# Substitutions in a nanobody directed at a bacterial helix-turn-helix protein

Target, a bacterial helix-turn-helix domain-containing protein: MNMKISQDMKRKFALVNALSKTEKPSLQDLHKATNIPESTIKRQLAALRDEFGMNILFVRESTGERGATGYYMLTDWGILDRSSFLNRYGKL

Starting nanobody (VHH): QLQLVESGGGLVQAGGSMRLSCAASGSISNYNIGWHRQAPGKQRELVAAIGFAKTYYDDSVKGRFTISRDNTKNTVYLQMNSLKVEDTAVYYCARIALDHDGPQYWGQGTQVTVSS

Predicted structure:
Amino acid sequence: MNMKISQDMKRKFALVNALSKTEKPSLQDLHKATNIPESTIKRQLAALRDEFGMNILFVRESTGERGATGYYMLTDWGILDRSSFLNRYGKL
Amino acid sequence: QLQLVESGGGLVQAGGSMRLSCAASGSISNYNIGWHRQAPGKQRELVAAIGFAKTYYDDSVKGRFTISRDNTKNTVYLQMNSLKVEDTAVYYCARIALDHDGPQYWGQGTQVTVSS
Repeated sequence: MNMKISQDMKRKFALVNALSKTEKPSLQDLHKATNIPESTIKRQLAALRDEFGMNILFVRESTGERGATGYYMLTDWGILDRSSFLNRYGKL
Repeated sequence: QLQLVESGGGLVQAGGSMRLSCAASGSISNYNIGWHRQAPGKQRELVAAIGFAKTYYDDSVKGRFTISRDNTKNTVYLQMNSLKVEDTAVYYCARIALDHDGPQYWGQGTQVTVSS
């Protein structure tokens, strides 16, 4: 479905899709899924937390150096309803 | 740097209960704290997490484990009920970041052994 939303909101929704559909997505995996630059992804994740109340954690499963691999986990959708969102925007 | 020390592990029979404690060196009210576990031969996995107002549980422990926080004692707890042999692991508490910045520190952990 083609929605008339801002480019900024398209980026946010693409990230929400990637977080919900990619198993254990790294920052690089989110970039690959959305084609959004990594620095922009970090800002958009912060905005999703602040503006939508989403709980997005960065989880590491092994000991690592600064910048070591880990993955993002969306654990609470905040003000968004998961099934409604994916039904309407899951193709972005 | 916030230091976290695990305690409360031991031997318990299947179906039993146990509470783990994670004592912090300072205030924890502004941190996400997670309990992770590592079974022999497996990767460490996040089991539960607690932040300011939100909690997370892995599907394997939902309804059996409860994470909680006592800010006056700077301590996070993991109440584990209806324990299964599959819950046998070393349990670690650690700060969970919001971004990939900075190193991840792990303590010694506390062993939980569930016998049938």

The site centres on the target strand from Asn55 to Val59 and the loop that follows it, beginning at Arg60. Target Tyr72, Met73, Thr75 and Asp76 add further strand surface, while target Lys42 and Arg49 lie in helical structure. The nanobody engages the site mainly through CDR3, with support from CDR1, CDR2 and the framework.

All structures, and all verdicts on whether binding rises, falls or holds, are computed rather than measured. Each round modifies the reference, the best design up to that point. Residues belong to the nanobody unless labelled as the target's, and numbering is sequential along each chain.

## Round 1: histidine 100 to proline

His100, in CDR3, rests against target Phe58 and Gly67. With proline in its place, predicted binding is improved, and the variant becomes the reference.

Pro100 keeps the contact with target Phe58, reaches target Leu27 and forms a backbone hydrogen bond to target Arg60. Its compact nonpolar ring probably suits this hydrophobic patch and may also steady the loop.

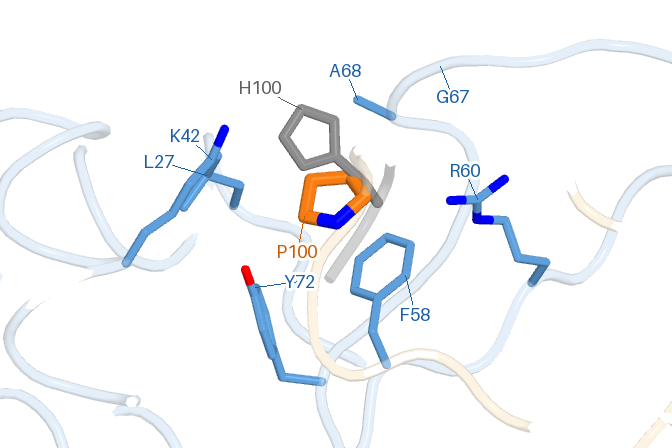
Histidine 100 (gray, old) to proline (orange, new), with target residues in blue, including Leu27, Phe58 and Arg60. The close-ups each come from a single predicted structure, whose polar contacts are dashed; the discussion ignores those that don't recur across predictions.

## Round 2: glycine 102 to tyrosine, glutamine 104 to aspartate

Both CDR3 residues meet target Arg60, Gly102 through a backbone hydrogen bond and Gln104 through packing. The double substitution is far inferior by the score and is not kept.

Tyr102 retains the backbone bond, and Asp104 gains a salt bridge with target Arg60 and a backbone bond with target Gly64, while Pro100 loses target Leu27. These contacts do not explain so large a drop, but they show that a new salt bridge is no guarantee of improvement.

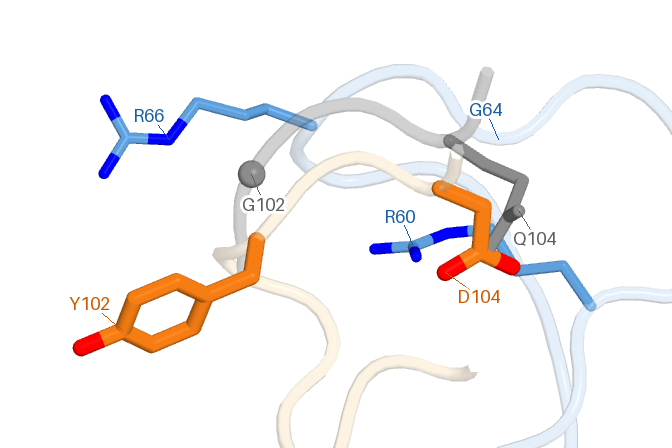
Glycine 102 to tyrosine and glutamine 104 to aspartate, with target Arg60, Gly64 and Arg66.

## Round 3: proline 100 to phenylalanine

Phenylalanine replaces the proline that lies against target Leu27 and Phe58. Predicted binding is sharply reduced, so Pro100 stays.

The variant cannot be placed reliably on the target, which leaves its contacts unknown. The aromatic ring may be too large for the space, or the loop may depend on proline's restricted backbone.

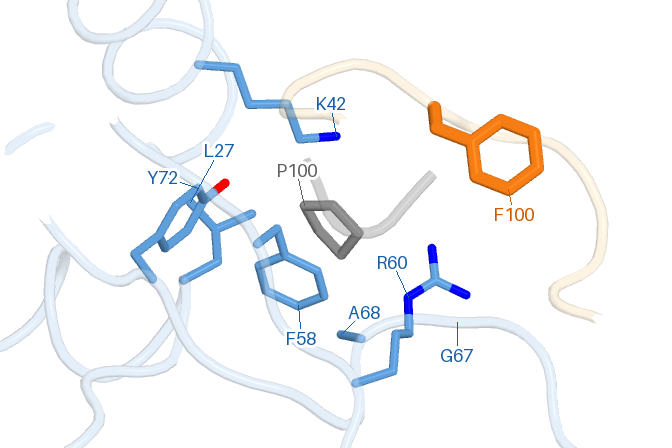
Proline 100 to phenylalanine, with the variant laid onto the earlier design's pose near target Leu27, Phe58 and Arg60.

## Round 4: asparagine 32 to valine

Asn32, in CDR1, sits against target Leu57. The valine variant is inferior by the score and is set aside.

Val32 only grazes that leucine, and Pro100 loses target Leu27. Although a nonpolar residue might seem a natural partner for leucine, valine branches close to the backbone and perhaps cannot match the reach of asparagine.

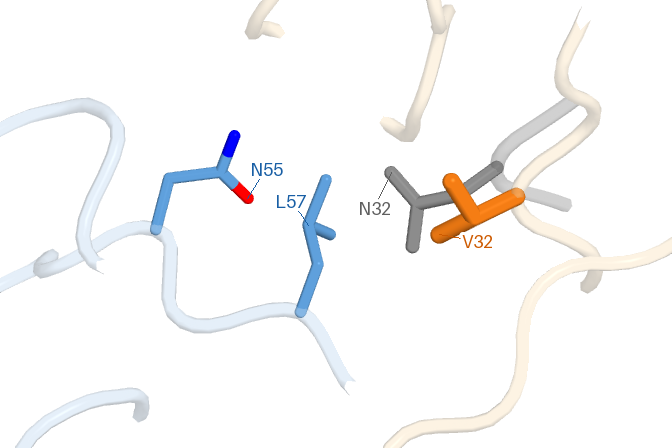
Asparagine 32 to valine, beside target Asn55 and Leu57.

## Round 5: phenylalanine 52 to asparagine, glycine 102 to glutamine

Phe52, in CDR2, has no consistent contact with the target, while the Gly102 backbone bonds to target Arg60. Together the substitutions are superior by the score, and both enter the reference.

Asn52 likewise finds no regular partner, and Gln102 keeps the backbone bond. Leu98 and Pro100 lose their packing with target Arg49 and Leu27, respectively. The contacts do not account for the gain, and neither substitution can be credited alone.

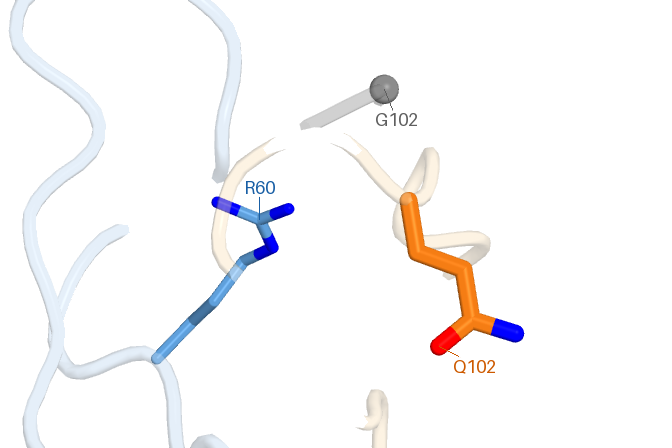
Glycine 102 to glutamine, with target Arg60.

## Round 6: leucine 98 to histidine, glutamine 102 to leucine

In the reference, Leu98 and Gln102 of CDR3 make backbone hydrogen bonds to target Arg49 and Arg60, respectively. When both are replaced, predicted binding is reduced, and the reference stands.

Both bonds survive and His98 adds packing against target Arg49, but framework Arg44 parts from target Thr63. Histidine may be a poor neighbour for arginine, or position 102 may prefer a polar side chain; the pair cannot distinguish these possibilities.

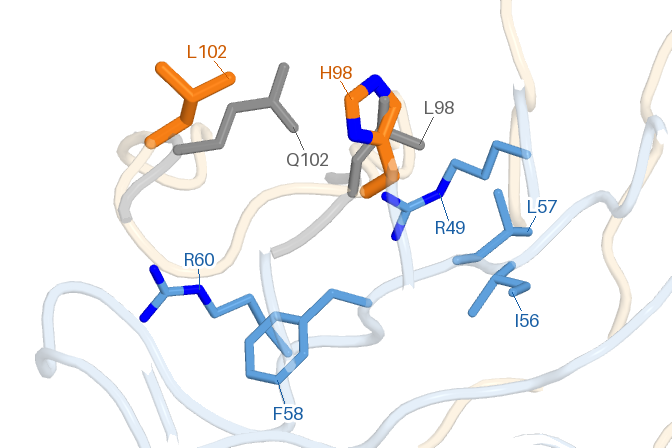
Leucine 98 to histidine and glutamine 102 to leucine, near target Arg49, Leu57, Phe58 and Arg60.

## Round 7: isoleucine 28 to phenylalanine, glutamine 102 to tyrosine

Ile28, in CDR1, makes no lasting target contact, and Gln102 holds target Arg60 through its backbone. This variant is inferior by the score and is dropped.

Phe28 also lacks a steady partner, and Tyr102 preserves the bond. Ala97 gains packing with target Phe58 as Arg44 loses target Thr63. Neither new ring finds a surface to cover, so the added bulk may bring cost without benefit.

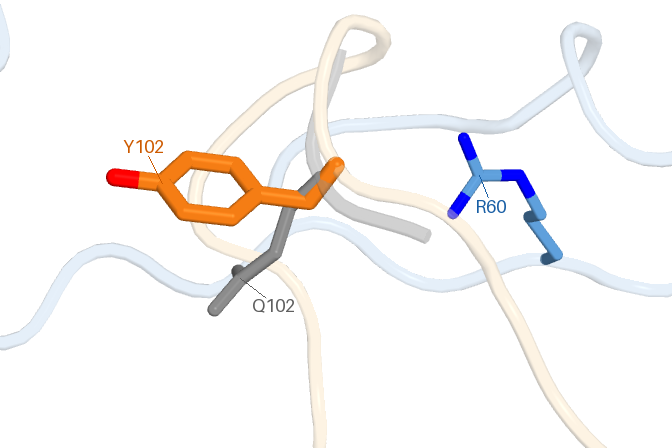
Glutamine 102 to tyrosine, next to target Arg60.

## Round 8: proline 100 to glycine

Pro100 now touches target Phe58 and bonds through its backbone to target Arg60. Glycine here is far inferior by the score, and proline is retained.

Gly100 keeps the hydrogen bond but loses the packing, and contacts shift elsewhere in the interface. Removing the ring probably costs both nonpolar surface and loop rigidity, a reading consistent with proline also outranking histidine and phenylalanine.

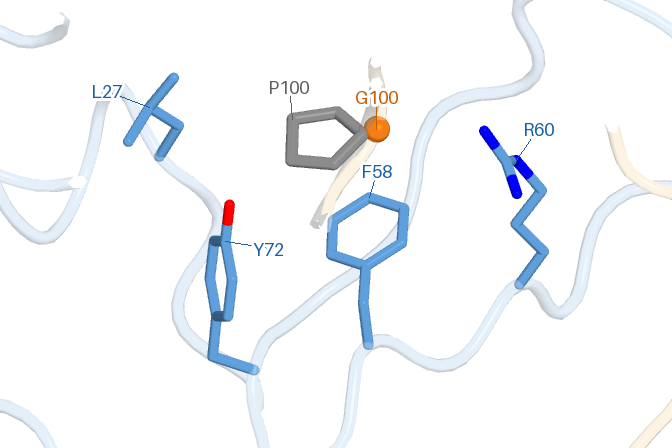
Proline 100 to glycine, among target Leu27, Phe58, Arg60 and Tyr72.

## Round 9: tyrosine 56 to serine, leucine 98 to phenylalanine

Tyr56, in CDR2, lies on target Met73, and the Leu98 backbone bonds to target Arg49. Predicted binding is reduced by the pair, and neither substitution is carried forward.

Ser56 scarcely reaches target Met73 and Thr75, whereas Phe98 keeps its bond and adds contact with target Arg49 and Leu57. Loss of the tyrosine ring is a plausible cause, though Phe98 may carry its own penalty.

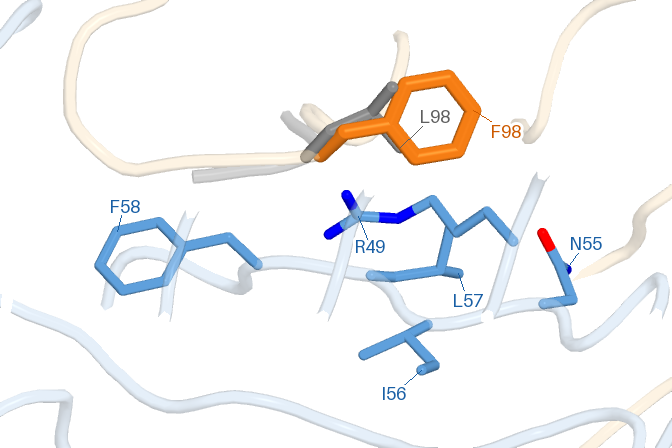
Leucine 98 to phenylalanine, with target Arg49 and the strand from Asn55 to Phe58.

## Round 10: alanine 53 to leucine, alanine 97 to arginine

Ala53, in CDR2, brushes target Asp76, and Ala97, in CDR3, pairs backbone to backbone with target Phe58. With both enlarged, predicted binding is greatly reduced, and the alanines remain.

No dependable model of the complex emerges. Backbone pairing holds position 97 close to the target strand, where arginine may not fit, although Leu53 could also interfere.

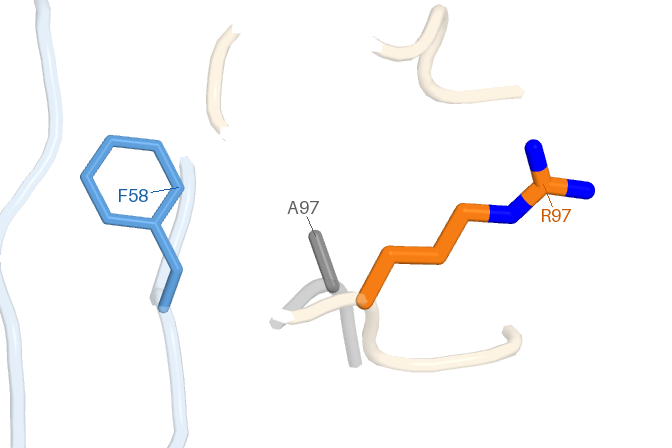
Alanine 97 to arginine, with target Phe58.

## Round 11: proline 103 to asparagine, glutamine 104 to asparagine

In CDR3, Pro103 makes only marginal contact with target Arg60, and Gln104 leans on the same residue. The variant with two asparagines is superior by the score and becomes the reference.

Asn103 lies against target Glu65 and hydrogen-bonds to the backbone of target Arg66. Asn104 bonds to target Arg60 and, through its backbone, to target Glu65. Elsewhere, Arg44 gains packing with target Glu61 and Lys54 a salt bridge with target Asp76, though Leu46 loses target Met73. The short amides appear to suit this polar target loop, but their separate contributions are unresolved.

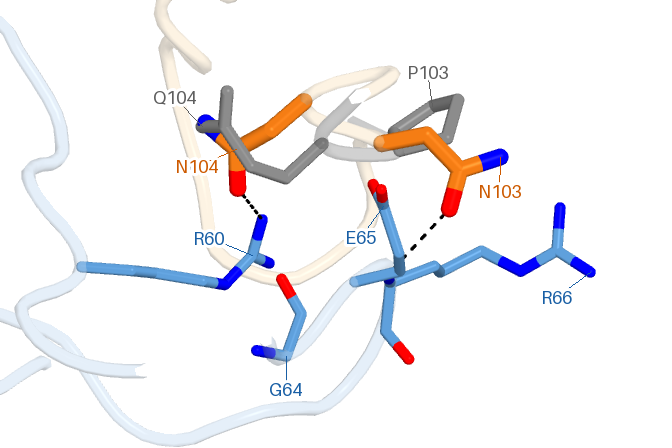
Proline 103 and glutamine 104 to asparagine, with target Arg60, Gly64, Glu65 and Arg66.

## Round 12: tyrosine 56 to phenylalanine, asparagine 103 to tyrosine

Tyr56 covers target Met73 and Thr75, while Asn103 touches target Glu65 and bonds to the backbone of target Arg66. The paired substitution is inferior by the score and is not adopted.

Phe56 keeps both contacts. Tyr103 rests on both loop residues but lacks the hydrogen bond, and Tyr105 and Trp106 lose their bonds to the same target loop. This suggests that bulk at 103 disturbs the polar network, although the missing hydroxyl at 56 may also matter.

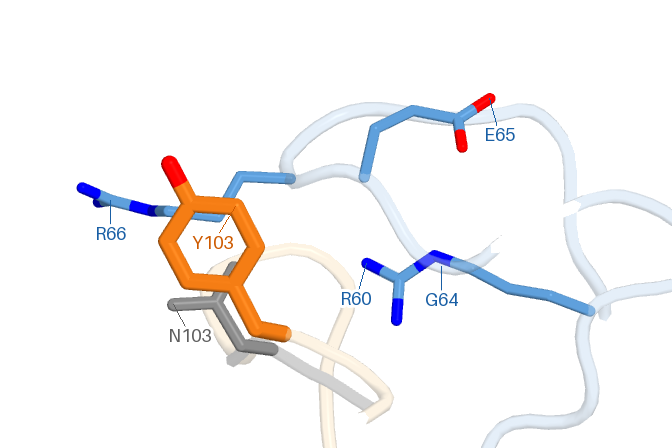
Asparagine 103 to tyrosine, beside target Arg60, Gly64, Glu65 and Arg66.

## Round 13: aspartate 101 to glutamine

In the current reference, Asp101 of CDR3 forms a salt bridge with target Lys42. Predicted binding is strongly reduced with glutamine, so aspartate stays.

Gln101 makes only glancing contact with target Lys42, Arg60 and Arg66. All three are positively charged, and this single substitution points to the value of a negative charge among them.

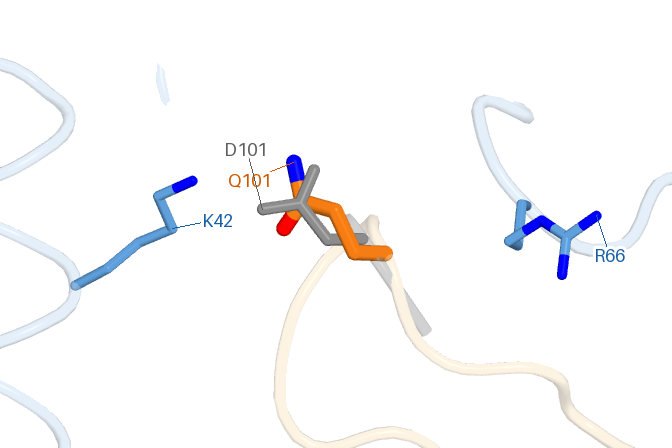
Aspartate 101 to glutamine, with target Lys42 and Arg66.

## Round 14: isoleucine 96 to leucine, leucine 98 to phenylalanine

Ile96, in CDR3, fits against target Leu57, and Leu98 both touches and hydrogen-bonds to target Arg49. By the score, this variant is inferior, leaving the reference in place.

Phe98 preserves both interactions, but Leu96 only skims target Leu57 and Phe58, and framework Gln43 and Arg44 lose target Glu61. Since leucine and isoleucine are isomers, side-chain shape at 96 may matter, though an effect of Phe98 cannot be excluded.

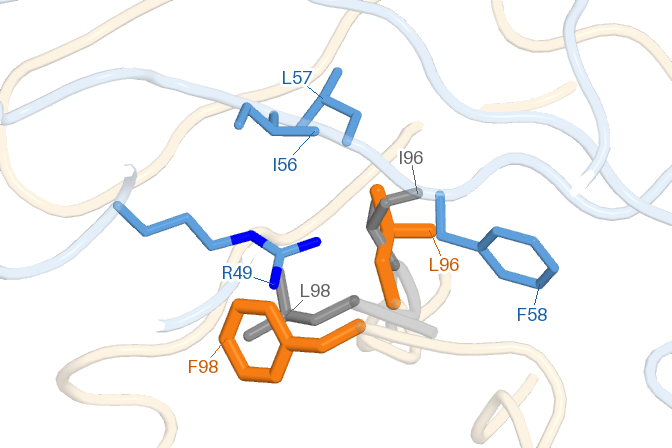
Isoleucine 96 to leucine and leucine 98 to phenylalanine, near target Arg49, Leu57 and Phe58.

## Round 15: alanine 97 to tyrosine, aspartate 101 to glutamate

Ala97 nestles against target Phe58 and pairs with its backbone, while Asp101 forms the salt bridge to target Lys42. The combination is far inferior by the score and is discarded.

Its position on the target is too uncertain for contacts to be assigned. Crowding at 97 would agree with the arginine variant, but glutamate, though still negative, is longer than aspartate and could misplace the charge.

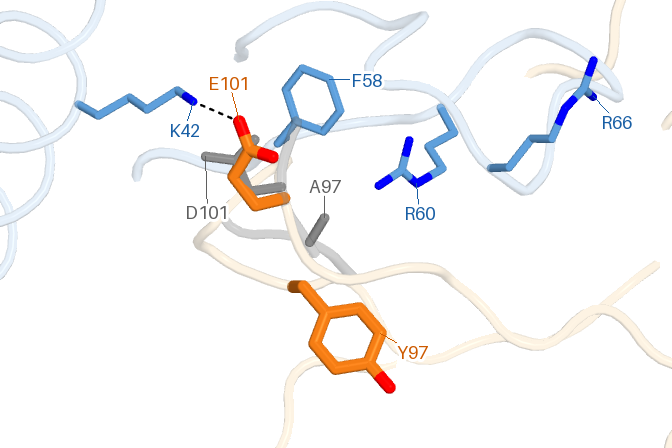
Alanine 97 to tyrosine and aspartate 101 to glutamate, with target Lys42, Phe58, Arg60 and Arg66.

## Round 16: tyrosine 56 to asparagine, alanine 97 to tryptophan

This round shrinks Tyr56, which contacts target Met73 and Thr75, and enlarges Ala97, the partner of target Phe58. Predicted binding is greatly reduced, and both substitutions are rejected.

Asn56 still reaches both neighbours. Trp97 keeps the backbone bond but no longer packs with target Phe58, and Arg44 loses packing with target Glu61 and Thr63. A large residue at 97 may force the nanobody to shift, although Asn56 could share responsibility.

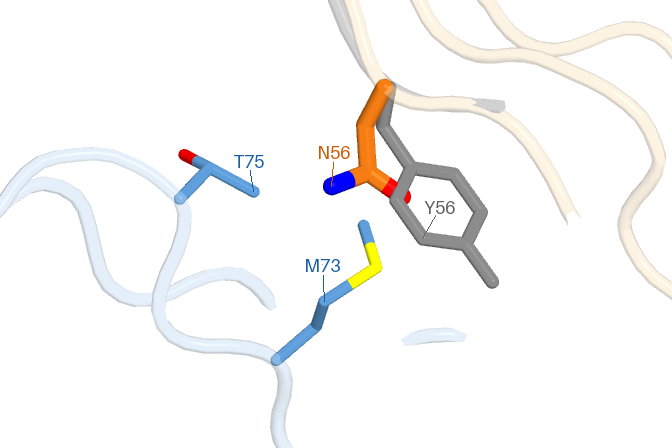
Tyrosine 56 to asparagine, with the old binder laid onto the new pose beside target Met73 and Thr75.

## Round 17: asparagine 104 to leucine

Asn104 hydrogen-bonds to target Arg60 and, by its backbone, to target Glu65. Leucine at this position is far inferior by the score, and asparagine is kept.

Leu104 makes neither bond and hardly meets target Arg60, while Gln43 and Arg44 disengage from target Glu61. Leucine resembles asparagine in shape but has no polar group, so the amide's hydrogen bonding is probably what this position needs.

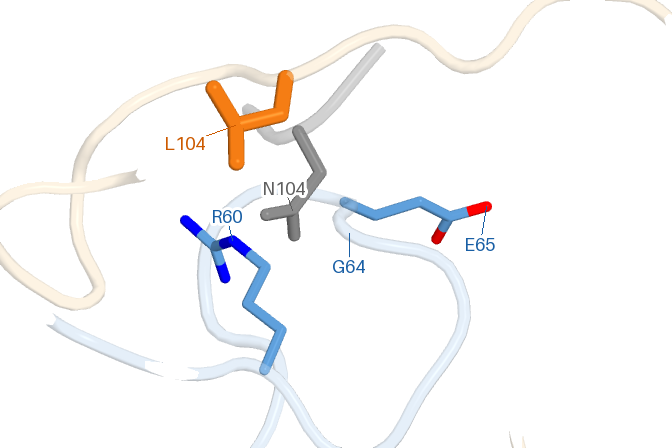
Asparagine 104 to leucine, with target Arg60, Gly64 and Glu65.

## Round 18: isoleucine 96 to threonine

Threonine replaces the isoleucine that abuts target Leu57. Predicted binding is sharply reduced, and the reference is retained.

Thr96 loses that contact and only brushes target Phe58. Tyr56 now reaches target Leu57, but the framework contacts with target Glu61 disappear. Threonine branches like isoleucine, yet is smaller and polar, and likely covers the hydrophobic strand poorly.

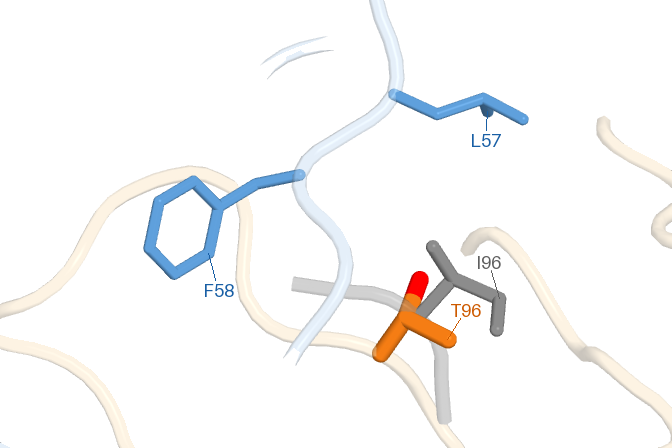
Isoleucine 96 to threonine, beside target Leu57 and Phe58.

## Round 19: isoleucine 96 to valine, glutamine 102 to tyrosine

Ile96 contacts target Leu57, and the Gln102 backbone bonds to target Arg60. The double variant is far inferior by the score and is not carried forward.

Val96 and Tyr102 preserve these interactions, but Gln43 and Arg44 again lose target Glu61. The local contacts do not explain the size of the drop. Valine may fill the space less well, and tyrosine at 102 also appears in the inferior variants of rounds 2 and 7.

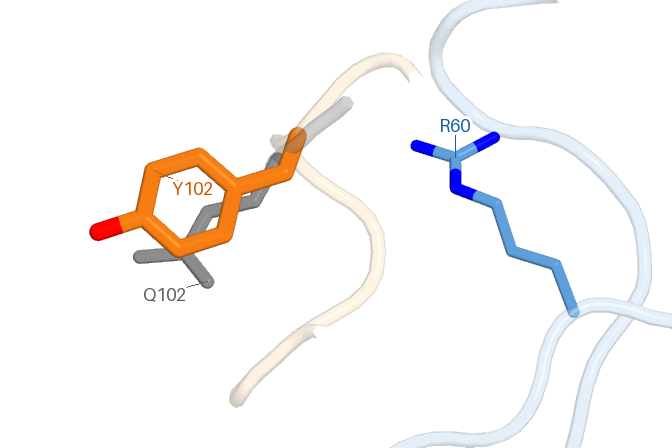
Glutamine 102 to tyrosine, with target Arg60.

## Final design

The best design overall is the reference set in round 11: QLQLVESGGGLVQAGGSMRLSCAASGSISNYNIGWHRQAPGKQRELVAAIGNAKTYYDDSVKGRFTISRDNTKNTVYLQMNSLKVEDTAVYYCARIALDPDQNNYWGQGTQVTVSS

It carries phenylalanine 52 to asparagine, histidine 100 to proline, glycine 102 to glutamine, proline 103 to asparagine and glutamine 104 to asparagine. It is far superior to the starting nanobody by the score, and its interface is predicted with confidence.

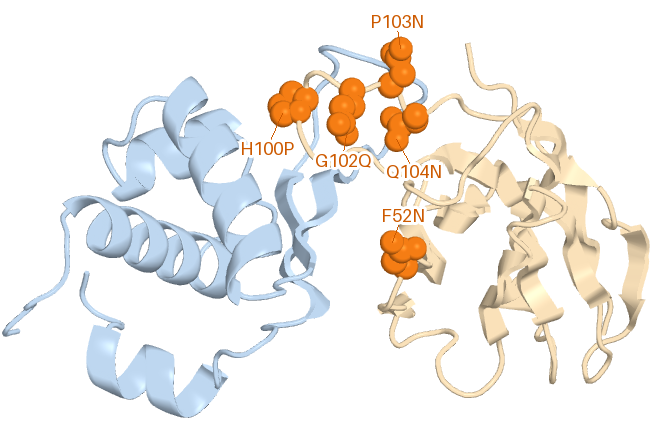
The whole final complex, with the target in pale blue, the binder in pale orange and side chains that differ from the start as orange spheres.

## What the target wants from a binder

The predictions favor a CDR3 that fits the target's hydrophobic surface closely: isoleucine at 96 against target Leu57, a small alanine at 97 paired with target Phe58, and a compact, rigid proline at 100 against target Leu27 and Phe58. Leu98 holds target Arg49 alongside them.

The rest of the loop does best with polar chemistry. Aspartate at 101 answers target Lys42, and asparagines at 103 and 104 hydrogen-bond with the target loop from Arg60 to Arg66. Glutamine is preferred at 102, although it is never tested alone. Around this core, Asn32 meets target Leu57, Lys54 pairs with target Asp76, and Tyr56 covers target Met73 and Thr75, while framework Gln43, Arg44 and Trp106 help hold the target loop.

Single substitutions argue against valine at 32, threonine at 96, glycine or aromatic rings at 100, loss of the charge at 101 and a nonpolar residue at 104. Paired substitutions argue, less directly, against bulk at 97 and aromatic side chains at 98, 102 and 103. Overall, predicted binding favors closely matched shape and well-placed polar groups over added size.